User: The target is a pyridoxamine 5'-phosphate oxidase family protein from Streptomyces, or possibly one domain of it: MALTREERETFLKEPHIAAFAVDAGAGRAPLTVPIWYQYEPDGTVWILIQADSRKNQLLSAAGRFSLMVDRLEPTIRYVSVEGPVLDTTPATREQLHEISARYLPADKVDGYVDFSWKEHGSQVIVRMRPERWLSSDLGTV

The starting minibinder is: MSYEERKEKLLEIVRILNSQDSKQLRKLGDRLAELYEEKKDDPEKIKKLYEEWAEYSKYFVYIFND

This is the structural model for those sequences.
């Protein structure tokens, strides 16, 4: 069964590892890689990526991307979203902290952020507004 | 874990990162190699370097994958 709107939004608010996908053009299959993301109360999604990454190059050309998240327990479920890029902006240290805190154990966040901010090259935040949704959860059938 | 074991593990992480398809991961490998050379003769600095990179490299696949 597809999820209700509340169920799918609640699932995206949880820190699942997403499959990121973007059109690669030129007869290529989409570039698909795992990624961290944030889902905001206003319904937008954002990702944090390296400015000189292949992901960012393809995003600039395609203007849209998709994310899929799933889980195996307590029931098998997935949610997939796609939509246009709203903007790409320089990442702030606070945004790096925010996304790191979603996925890392609490006692590792500050150390990781200090490490990552110092050691990474230029990073950007890419925001997207979900336009199309797919989801399923069959429960404990 | 001994000082020598930490040094061996750090160089293993460098080798693994430098072997990756991702340019971003290879750059991280180059950076770790540089830090290793700076710190290799100080056991406390090597311990700290290992603890940071062994922990944080687990998550690089979600950020530095292409």
């Amino acid at each position: 069964m597809a999820l209700t709107r509340e169920e799918r939004e609640t699932f995206l608010k949880e820190p699942h590892i997403a499959a990121f996908a973007v059109d690669a053009g030129a007869g290529r299959a989409p570039l698909t890689v795992p990624i961290w993301y944030q889902y905001e109360p206003d319904g937008t999604v954002w990702i944090l990526i390296q400015a000189d990454s292949r992901k960012n190059q393809l995003l600039s050309a395609a203007g849209r991307f998709s994310l899929m998240v799933d889980r195996l327990e307590p029931t098998i479920r997935y949610v997939s979203v796609e939509g246009p890029v709203l903007d790409t902006t320089p990442a702030t240290r606070e945004q790096l902290h925010e996304i790191s805190a979603r996925y890392l154990p609490a006692d590792k966040v500050d150390g990781y952020v200090d490490f990552s901010w110092k050691e990474h090259g230029s990073q950007v935040i890419v925001r997207m507004r979900p336009e199309r949704w797919l989801s399923s959860d069959l429960g404990t059938v | 874990m001994s000082y020598e074991e930490r040094k061996e593990k750090l160089l293993e992480i460098v080798r693994i990162l430098n072997s990756q398809d991702s340019k971003q991961l290879r750059k991280l490998g180059d950076r770790l190699a540089e830090l290793y050379e700076e710190k290799k003769d100080d056991p406390e600095k090597i311990k700290k370097l290992y603890e940071e990179w062994a922990e944080y490299s687990k998550y690089f696949v979600y950020i530095f994958n292409d």

Where do they meet?

Model: Every structure and binding outcome here is computed; none is measured. The binder's third helix lies against the target's Trp36, Tyr112 and Phe115, its tail reaches the target's Val33, Arg54 and Lys55, and its second helix meets the target's Asp52 and Glu119. All mutations are in the binder, each round building on the working design, the best so far.

User: Would Gln24 to Thr, Tyr56 to Trp, Ile63 to Phe and Phe64 to Tyr bind better or worse than the start?

Model: Worse, by prediction. In the third helix, Tyr64 adds hydrogen bonds to the target's Tyr112, Ser116 and His120, and Phe63 trades Tyr112 for Leu48 and Leu96. But Thr24, in the second helix, loses the target's Gln50 and Asp52, and Trp56 lacks the old hydrogen bond to the Tyr112 backbone. No one mutation can be blamed.

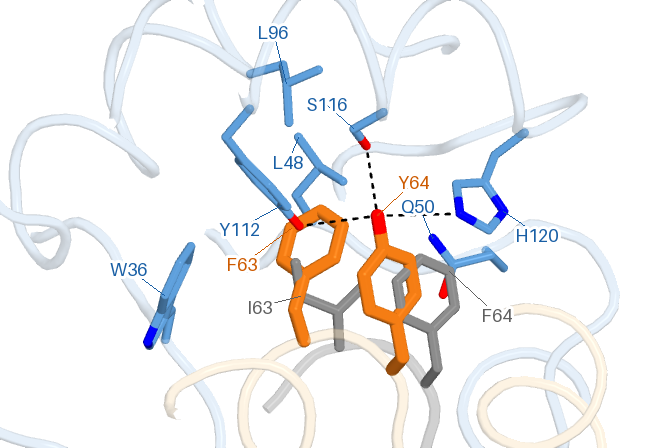
Ile63 to Phe and Phe64 to Tyr, with old side chains gray, new ones orange and target residues, including Trp36 and His120, blue. In every panel, a dashed line is a polar contact in that particular model; the description keeps to bonds found in a majority of the models.

User: Do Tyr56 to Ser, Val61 to Thr, Phe64 to Ile and Asp66 to Arg strengthen the hold?

Model: No, predicted binding weakens. Ile64 keeps the old ring's partners, and Arg66 adds a backbone hydrogen bond to the target's Lys55. However, little Ser56 loses the target's Gly111 and the bond to Tyr112, and the binder's Lys27 loses its salt bridge to Asp52.

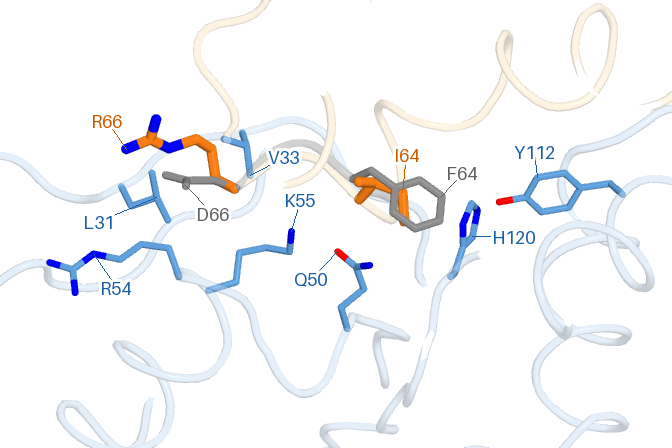
Asp66 to Arg and Phe64 to Ile, with the target's Gln50, Arg54, Lys55 and His120.

User: Should the pair Leu35 to Asn and Phe64 to Leu be avoided?

Model: Yes, modelled binding drops, and the binder cannot be placed reliably. Previously Leu35, in the second helix, only grazed the target's Glu119, while Phe64 rested on Gln50 and His120. There are no dependable new contacts to explain the result.

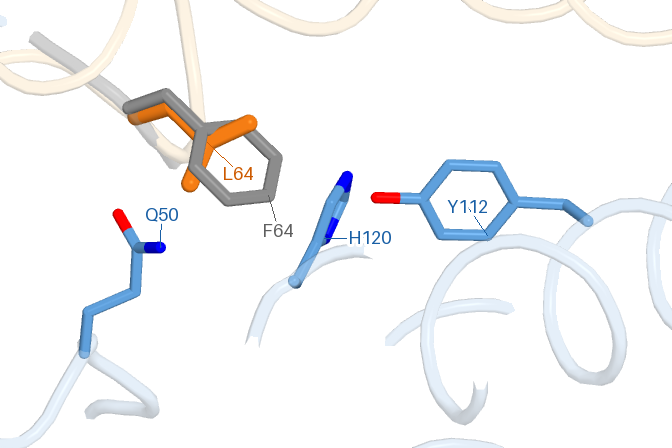
Phe64 to Leu, with the target's Gln50, Tyr112 and His120.

User: Do Trp53 to Tyr, Tyr56 to Phe, Phe64 to Tyr and Asn65 to Gly push affinity up or down?

Model: Down, in the prediction. Tyr64 hydrogen-bonds to the target's Ser116, His120 and Gln123, and Tyr53 stays on Phe115. But Phe56 loses Phe115 and the bond to Tyr112, and Gly65 gives up the target's Val33 and Pro34. Extra hydrogen bonds apparently do not make up for these losses.

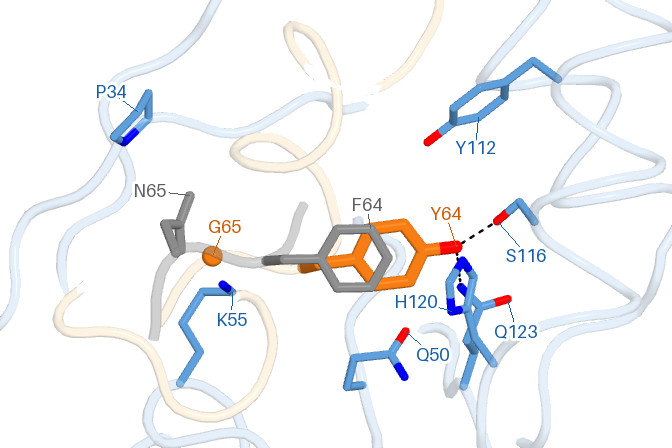
Phe64 to Tyr and Asn65 to Gly, with the target's Pro34, Lys55, Ser116 and His120.

User: Is binding lost with Lys27 to Arg and Tyr56 to Asn?

Model: Yes, it is predicted to decline. Arg27 preserves the salt bridge to the target's Asp52, so suspicion falls on Asn56. It loses the target's Gly111 and the bond to Tyr112. Glycine has no side chain, leaving a flat surface that a ring probably covers better.

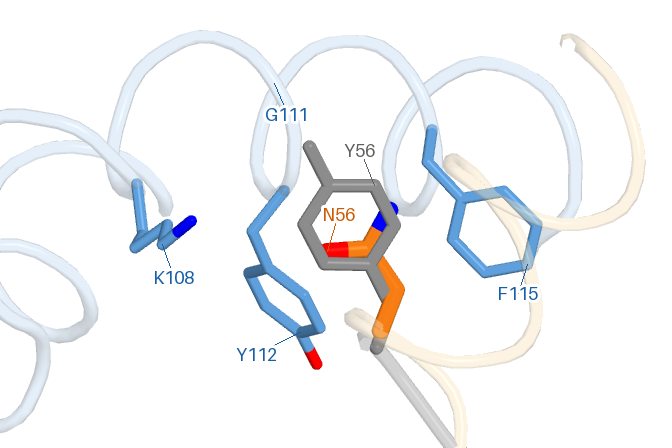
Tyr56 to Asn, with the target's Gly111, Tyr112 and Phe115.

User: How do Tyr56 to Glu and Ile63 to Gln compare with the working design?

Model: They are predicted to bind worse. Glu56 retains only the target's Tyr112, losing Gly111 and Phe115. Gln63 touches Trp36 and Tyr112 as isoleucine did. Both put polar groups against aromatic surfaces, which may poorly repay the cost of shedding water.

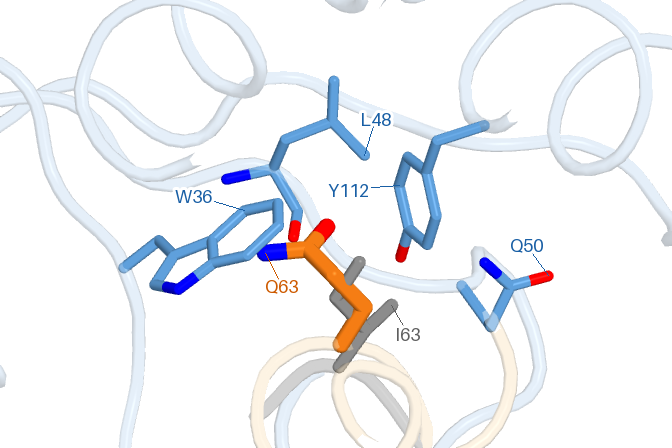
Ile63 to Gln, with the target's Trp36, Leu48 and Tyr112.

User: Is the grip tighter with Lys23 to Thr, Tyr62 to Thr, Ile63 to Val and Asp66 to Glu?

Model: No, it is expected to loosen. Thr62 trades the target's Pro34 for Ile35, Val63 loses Tyr112, and Thr23 drops a faint contact with Asp52. Glu66 gains the target's Leu31, but the smaller side chains at 62 and 63 plausibly fill the hydrophobic surface less well.

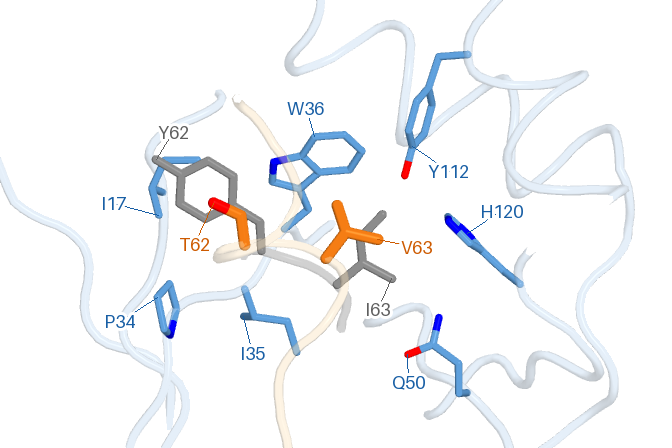
Tyr62 to Thr and Ile63 to Val, with the target's Ile17, Pro34, Trp36 and Tyr112.

User: Should I steer clear of combining Tyr59 to Phe with Phe64 to Leu?

Model: Yes, computed binding falls. Phe59 keeps the target's Leu104 but exchanges Trp36 for Tyr112, while Leu64 still meets Gln50 and His120. Losing Trp36 may matter, though the contacts give no clear cause.

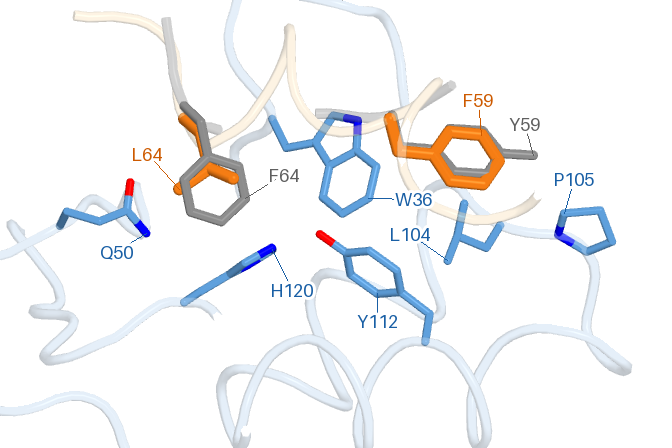
Tyr59 to Phe and Phe64 to Leu, with the target's Trp36, Gln50, Leu104 and Tyr112.

User: Which way do Leu28 to Gln and Tyr56 to Phe move affinity?

Model: Up, the prediction says, and both join the working design. Phe56 covers the target's Gly111, Tyr112 and Phe115 without tyrosine's hydrogen bond, suggesting that the ring matters more than the hydroxyl. Gln28, in the second helix, only brushes His120, much as leucine did. The contacts leave the gain unexplained, and Phe56 also appeared in a weaker combination, so it cannot take sole credit.

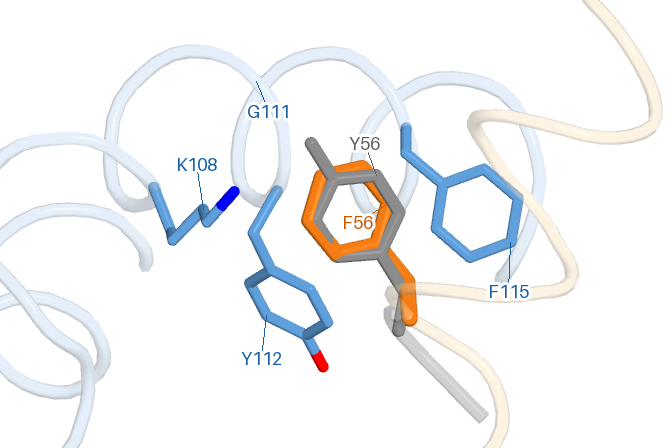
Tyr56 to Phe, with the target's Gly111, Tyr112 and Phe115.

User: Do Phe60 to Met, Ile63 to Leu, Phe64 to Leu and Asn65 to Ala cost any binding?

Model: No, predicted binding rises, and all four are carried forward. Ile63 had only marginal contacts in the working design, whereas Leu63 settles against the target's Leu48, Ile49 and His120, and its backbone hydrogen-bonds to Lys55. Met60 keeps Phe115, Leu64 keeps Gln50, and Ala65 keeps Val33 and Lys55. Leu63's fit is a plausible cause, though it is not tested alone.

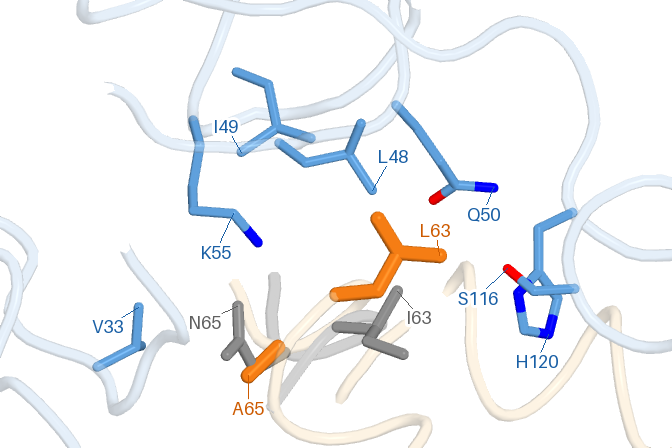
Ile63 to Leu and Asn65 to Ala, with the target's Val33, Leu48, Ile49 and Lys55.

User: Would Gln24 to Pro and Glu52 to Thr do better or worse?

Model: Better, as modelled, so both are kept. Pro24 has less contact with the target's Gln50, and Thr52, in the third helix, stays on Phe115 but forfeits a salt bridge to Lys118. Elsewhere, the binder's Met60 gains His120 and its Asp66 forms a salt bridge with the target's Lys55. The benefit may be indirect, through how the binder sits.

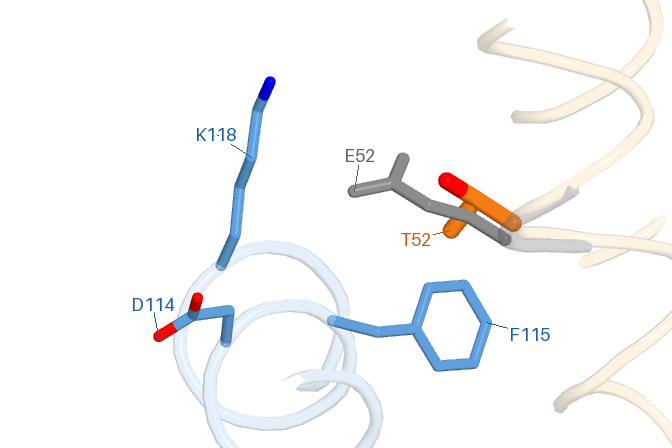
Glu52 to Thr, with the target's Asp114, Phe115 and Lys118.

User: Do Glu55 to Tyr, Phe56 to Thr, Leu64 to Trp and Asp66 to Gln strengthen binding?

Model: No, it is predicted to be far weaker, with no trustworthy arrangement of the complex. The mutations remove the acids that paired with the target's Lys108 and Lys55, take the ring off Gly111, and add bulk where leucine met Gln50. Any of these could contribute.

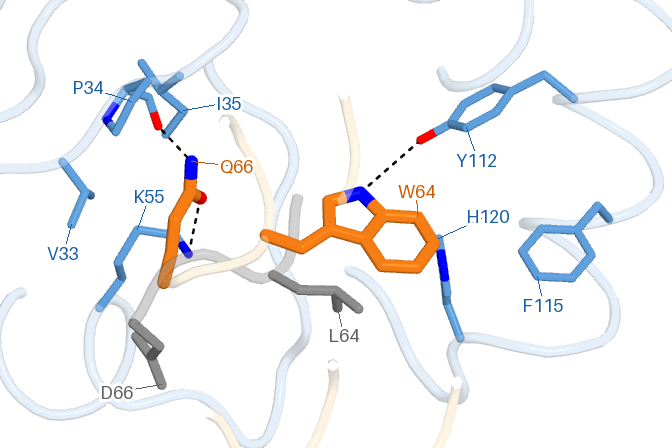
Asp66 to Gln and Leu64 to Trp, with the target's Val33, Lys55 and His120.

User: Are Gln28 to Arg and Leu64 to Asp best avoided?

Model: Yes, predicted binding drops sharply. Arg28 keeps glutamine's contacts with the target's Glu119 and His120, making Asp64 the likelier cause. It hydrogen-bonds to Gln50 and His120, but partly burying a charge can cost more than such bonds return. The binder's Met60 also loses His120.

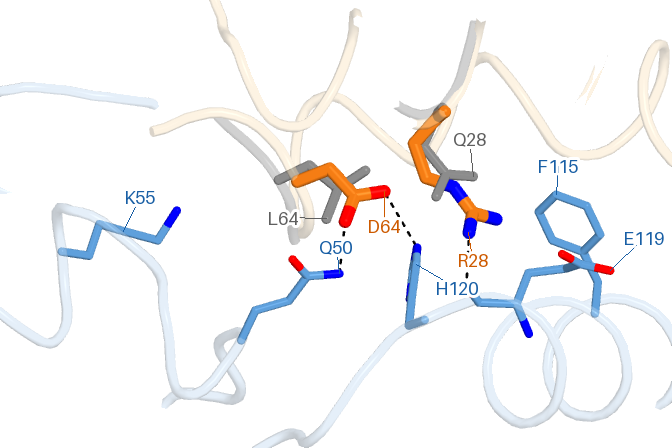
Gln28 to Arg and Leu64 to Asp, with the target's Gln50, Glu119 and His120.

User: Does affinity go up or down with Tyr62 to Ile and Ala65 to Gln?

Model: Far down, by prediction. Tyr62 spans the target's Ile17, Pro34, Ile35 and Trp36, whereas Ile62 reaches only Pro34. Gln65 has the same partners as alanine. Uncovering that hydrophobic patch is the likely cost, suggesting that being nonpolar is not enough at 62.

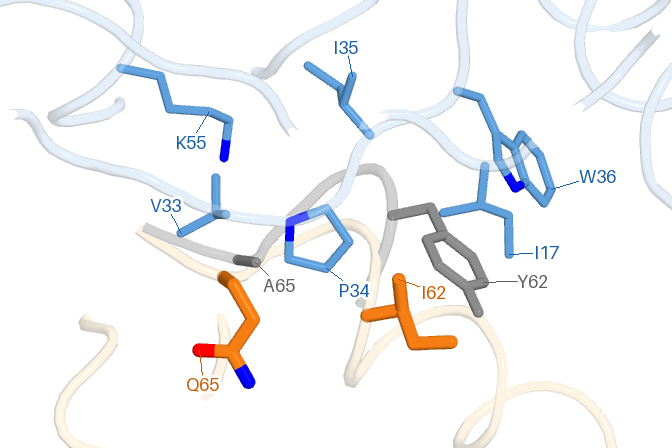
Tyr62 to Ile and Ala65 to Gln, with the target's Ile17, Pro34, Ile35 and Trp36.

User: Is binding lost with Glu55 to Gln, Phe56 to His, Tyr62 to Trp and Ala65 to Tyr?

Model: Yes, the predicted decline is large. Neutral Gln55 cannot form the salt bridge to the target's Lys108, and Trp62 loses Ile35. His56 adds a hydrogen bond to the Gly111 backbone but is more polar than phenylalanine, and Tyr65 gains Pro34. These modest contact changes do not fully explain so large a fall.

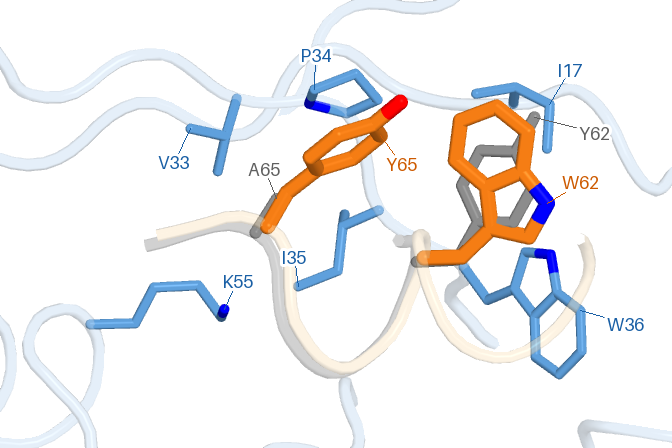
Tyr62 to Trp and Ala65 to Tyr, with the target's Val33, Pro34, Ile35 and Trp36.

User: Would Phe56 to Trp and Leu64 to Met bind better or worse than the working design?

Model: Worse, according to the prediction. Trp56 keeps the old partners and adds the target's Lys108, and Met64 adds His120. But the binder's Glu55 no longer lies against Lys108, so the larger ring may be crowding it. More contact need not mean a better fit.

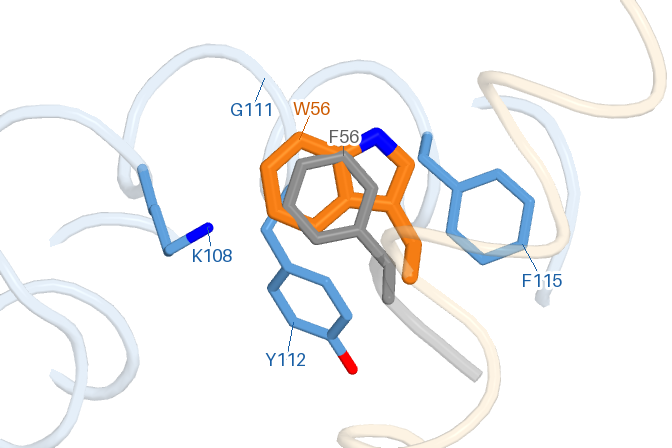
Phe56 to Trp, with the target's Lys108, Gly111, Tyr112 and Phe115.

User: Do Leu35 to Val, Thr52 to Ser, Tyr59 to Gln and Tyr62 to Glu firm up the hold?

Model: No, it is expected to be much weaker, and no convincing binding position emerges. Tyr59 and Tyr62 both lay against the target's Trp36, with Leu104 and Ile17 among their other partners. Replacing both rings with polar side chains probably removes much of the hydrophobic interface.

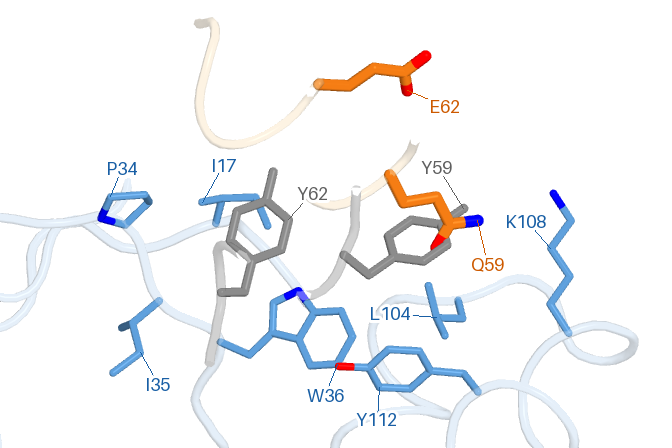
Tyr59 to Gln and Tyr62 to Glu, laid onto the earlier design's pose, with the target's Ile17, Trp36 and Leu104.

User: Should the set Arg15 to Glu, Asn18 to Arg, Pro24 to Asp and Leu63 to Ile be avoided?

Model: Yes, computed binding falls steeply. Positions 15 and 18, in the first helix, have no lasting target contact either way. Asp24 just skims the target, including the like-charged Asp52. Ile63 keeps Leu48 and gains Tyr112, but loses Ile49, Gln50, His120 and Gln123. Branching close to the backbone may suit this pocket poorly, though the other mutations could contribute.

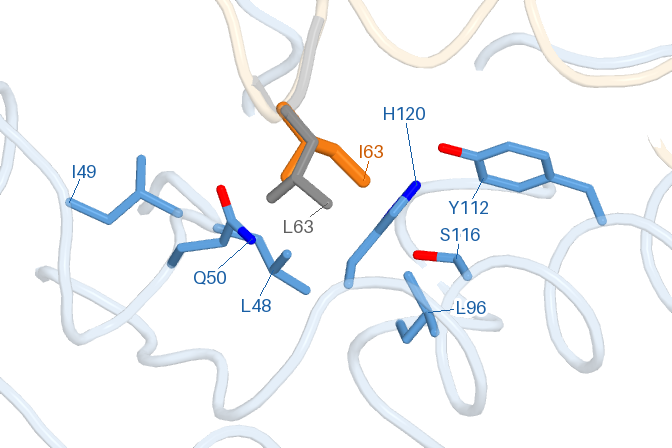
Leu63 to Ile, with the target's Leu48, Ile49, Tyr112 and His120.

User: Do Leu35 to Gln and Leu64 to Arg raise or lower affinity?

Model: They lower predicted affinity greatly, leaving the binder's placement uncertain. Arg64 would bring a long, positive side chain to the target's Gln50, near Lys55. Leu35 scarcely contacts the target, so it may instead support the binder's fold. Neither explanation is isolated.

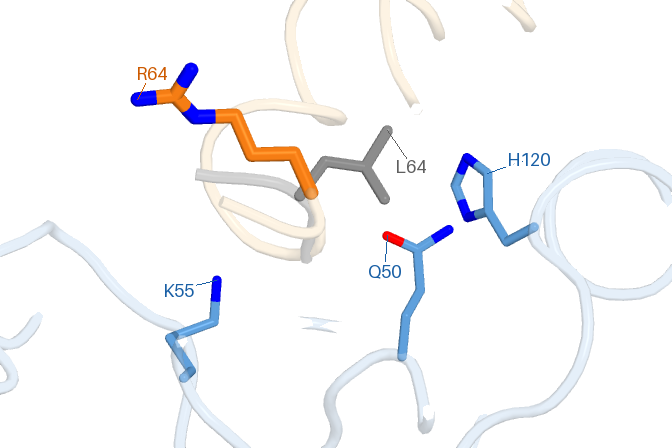
Leu64 to Arg, with the target's Gln50, Lys55 and His120.

User: Which design comes out best overall?

Model: The one carrying Gln24 to Pro, Leu28 to Gln, Glu52 to Thr, Tyr56 to Phe, Phe60 to Met, Ile63 to Leu, Phe64 to Leu and Asn65 to Ala. It is predicted to bind far better than the start, with a confidently modelled interface: MSYEERKEKLLEIVRILNSQDSKPLRKQGDRLAELYEEKKDDPEKIKKLYETWAEFSKYMVYLLAD

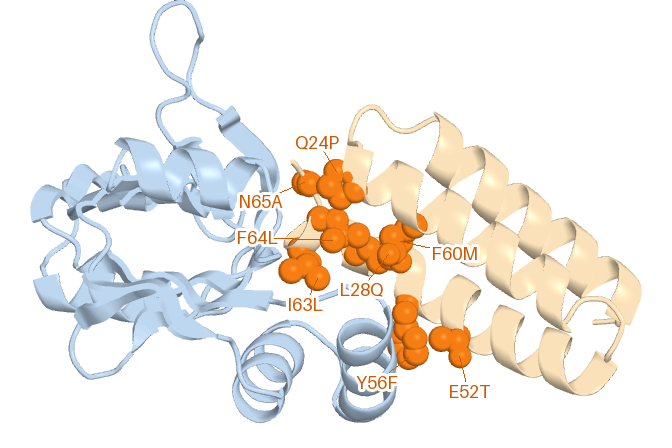
The whole final complex, with the target pale blue, the binder pale orange and side chains that differ from the start as orange spheres.

User: What does this target want from a binder?

Model: The predictions favor a largely hydrophobic third helix, though mutations always came in groups, so each preference is an inference. Phe56 covers the target's Gly111, Tyr112 and Phe115, while Tyr59 and Tyr62 meet the surface around Trp36. Leu63 fits against the target's Leu48, Ile49 and His120, with Trp53 and Met60 on Phe115. Leucine at 64 and alanine at 65 work in this setting, although Leu64 also appears in weaker combinations.

Charged pairs border this patch: the binder's Arg31, Glu55 and Asp66 meet the target's Glu119, Lys108 and Lys55, respectively. The predictions argue against small or polar residues or tryptophan at 56, replacing either tyrosine, charge at 64, and swapping Leu63 for isoleucine. Changing the binder's Leu35 also deserves caution, since every variant that did so lost its reliable placement.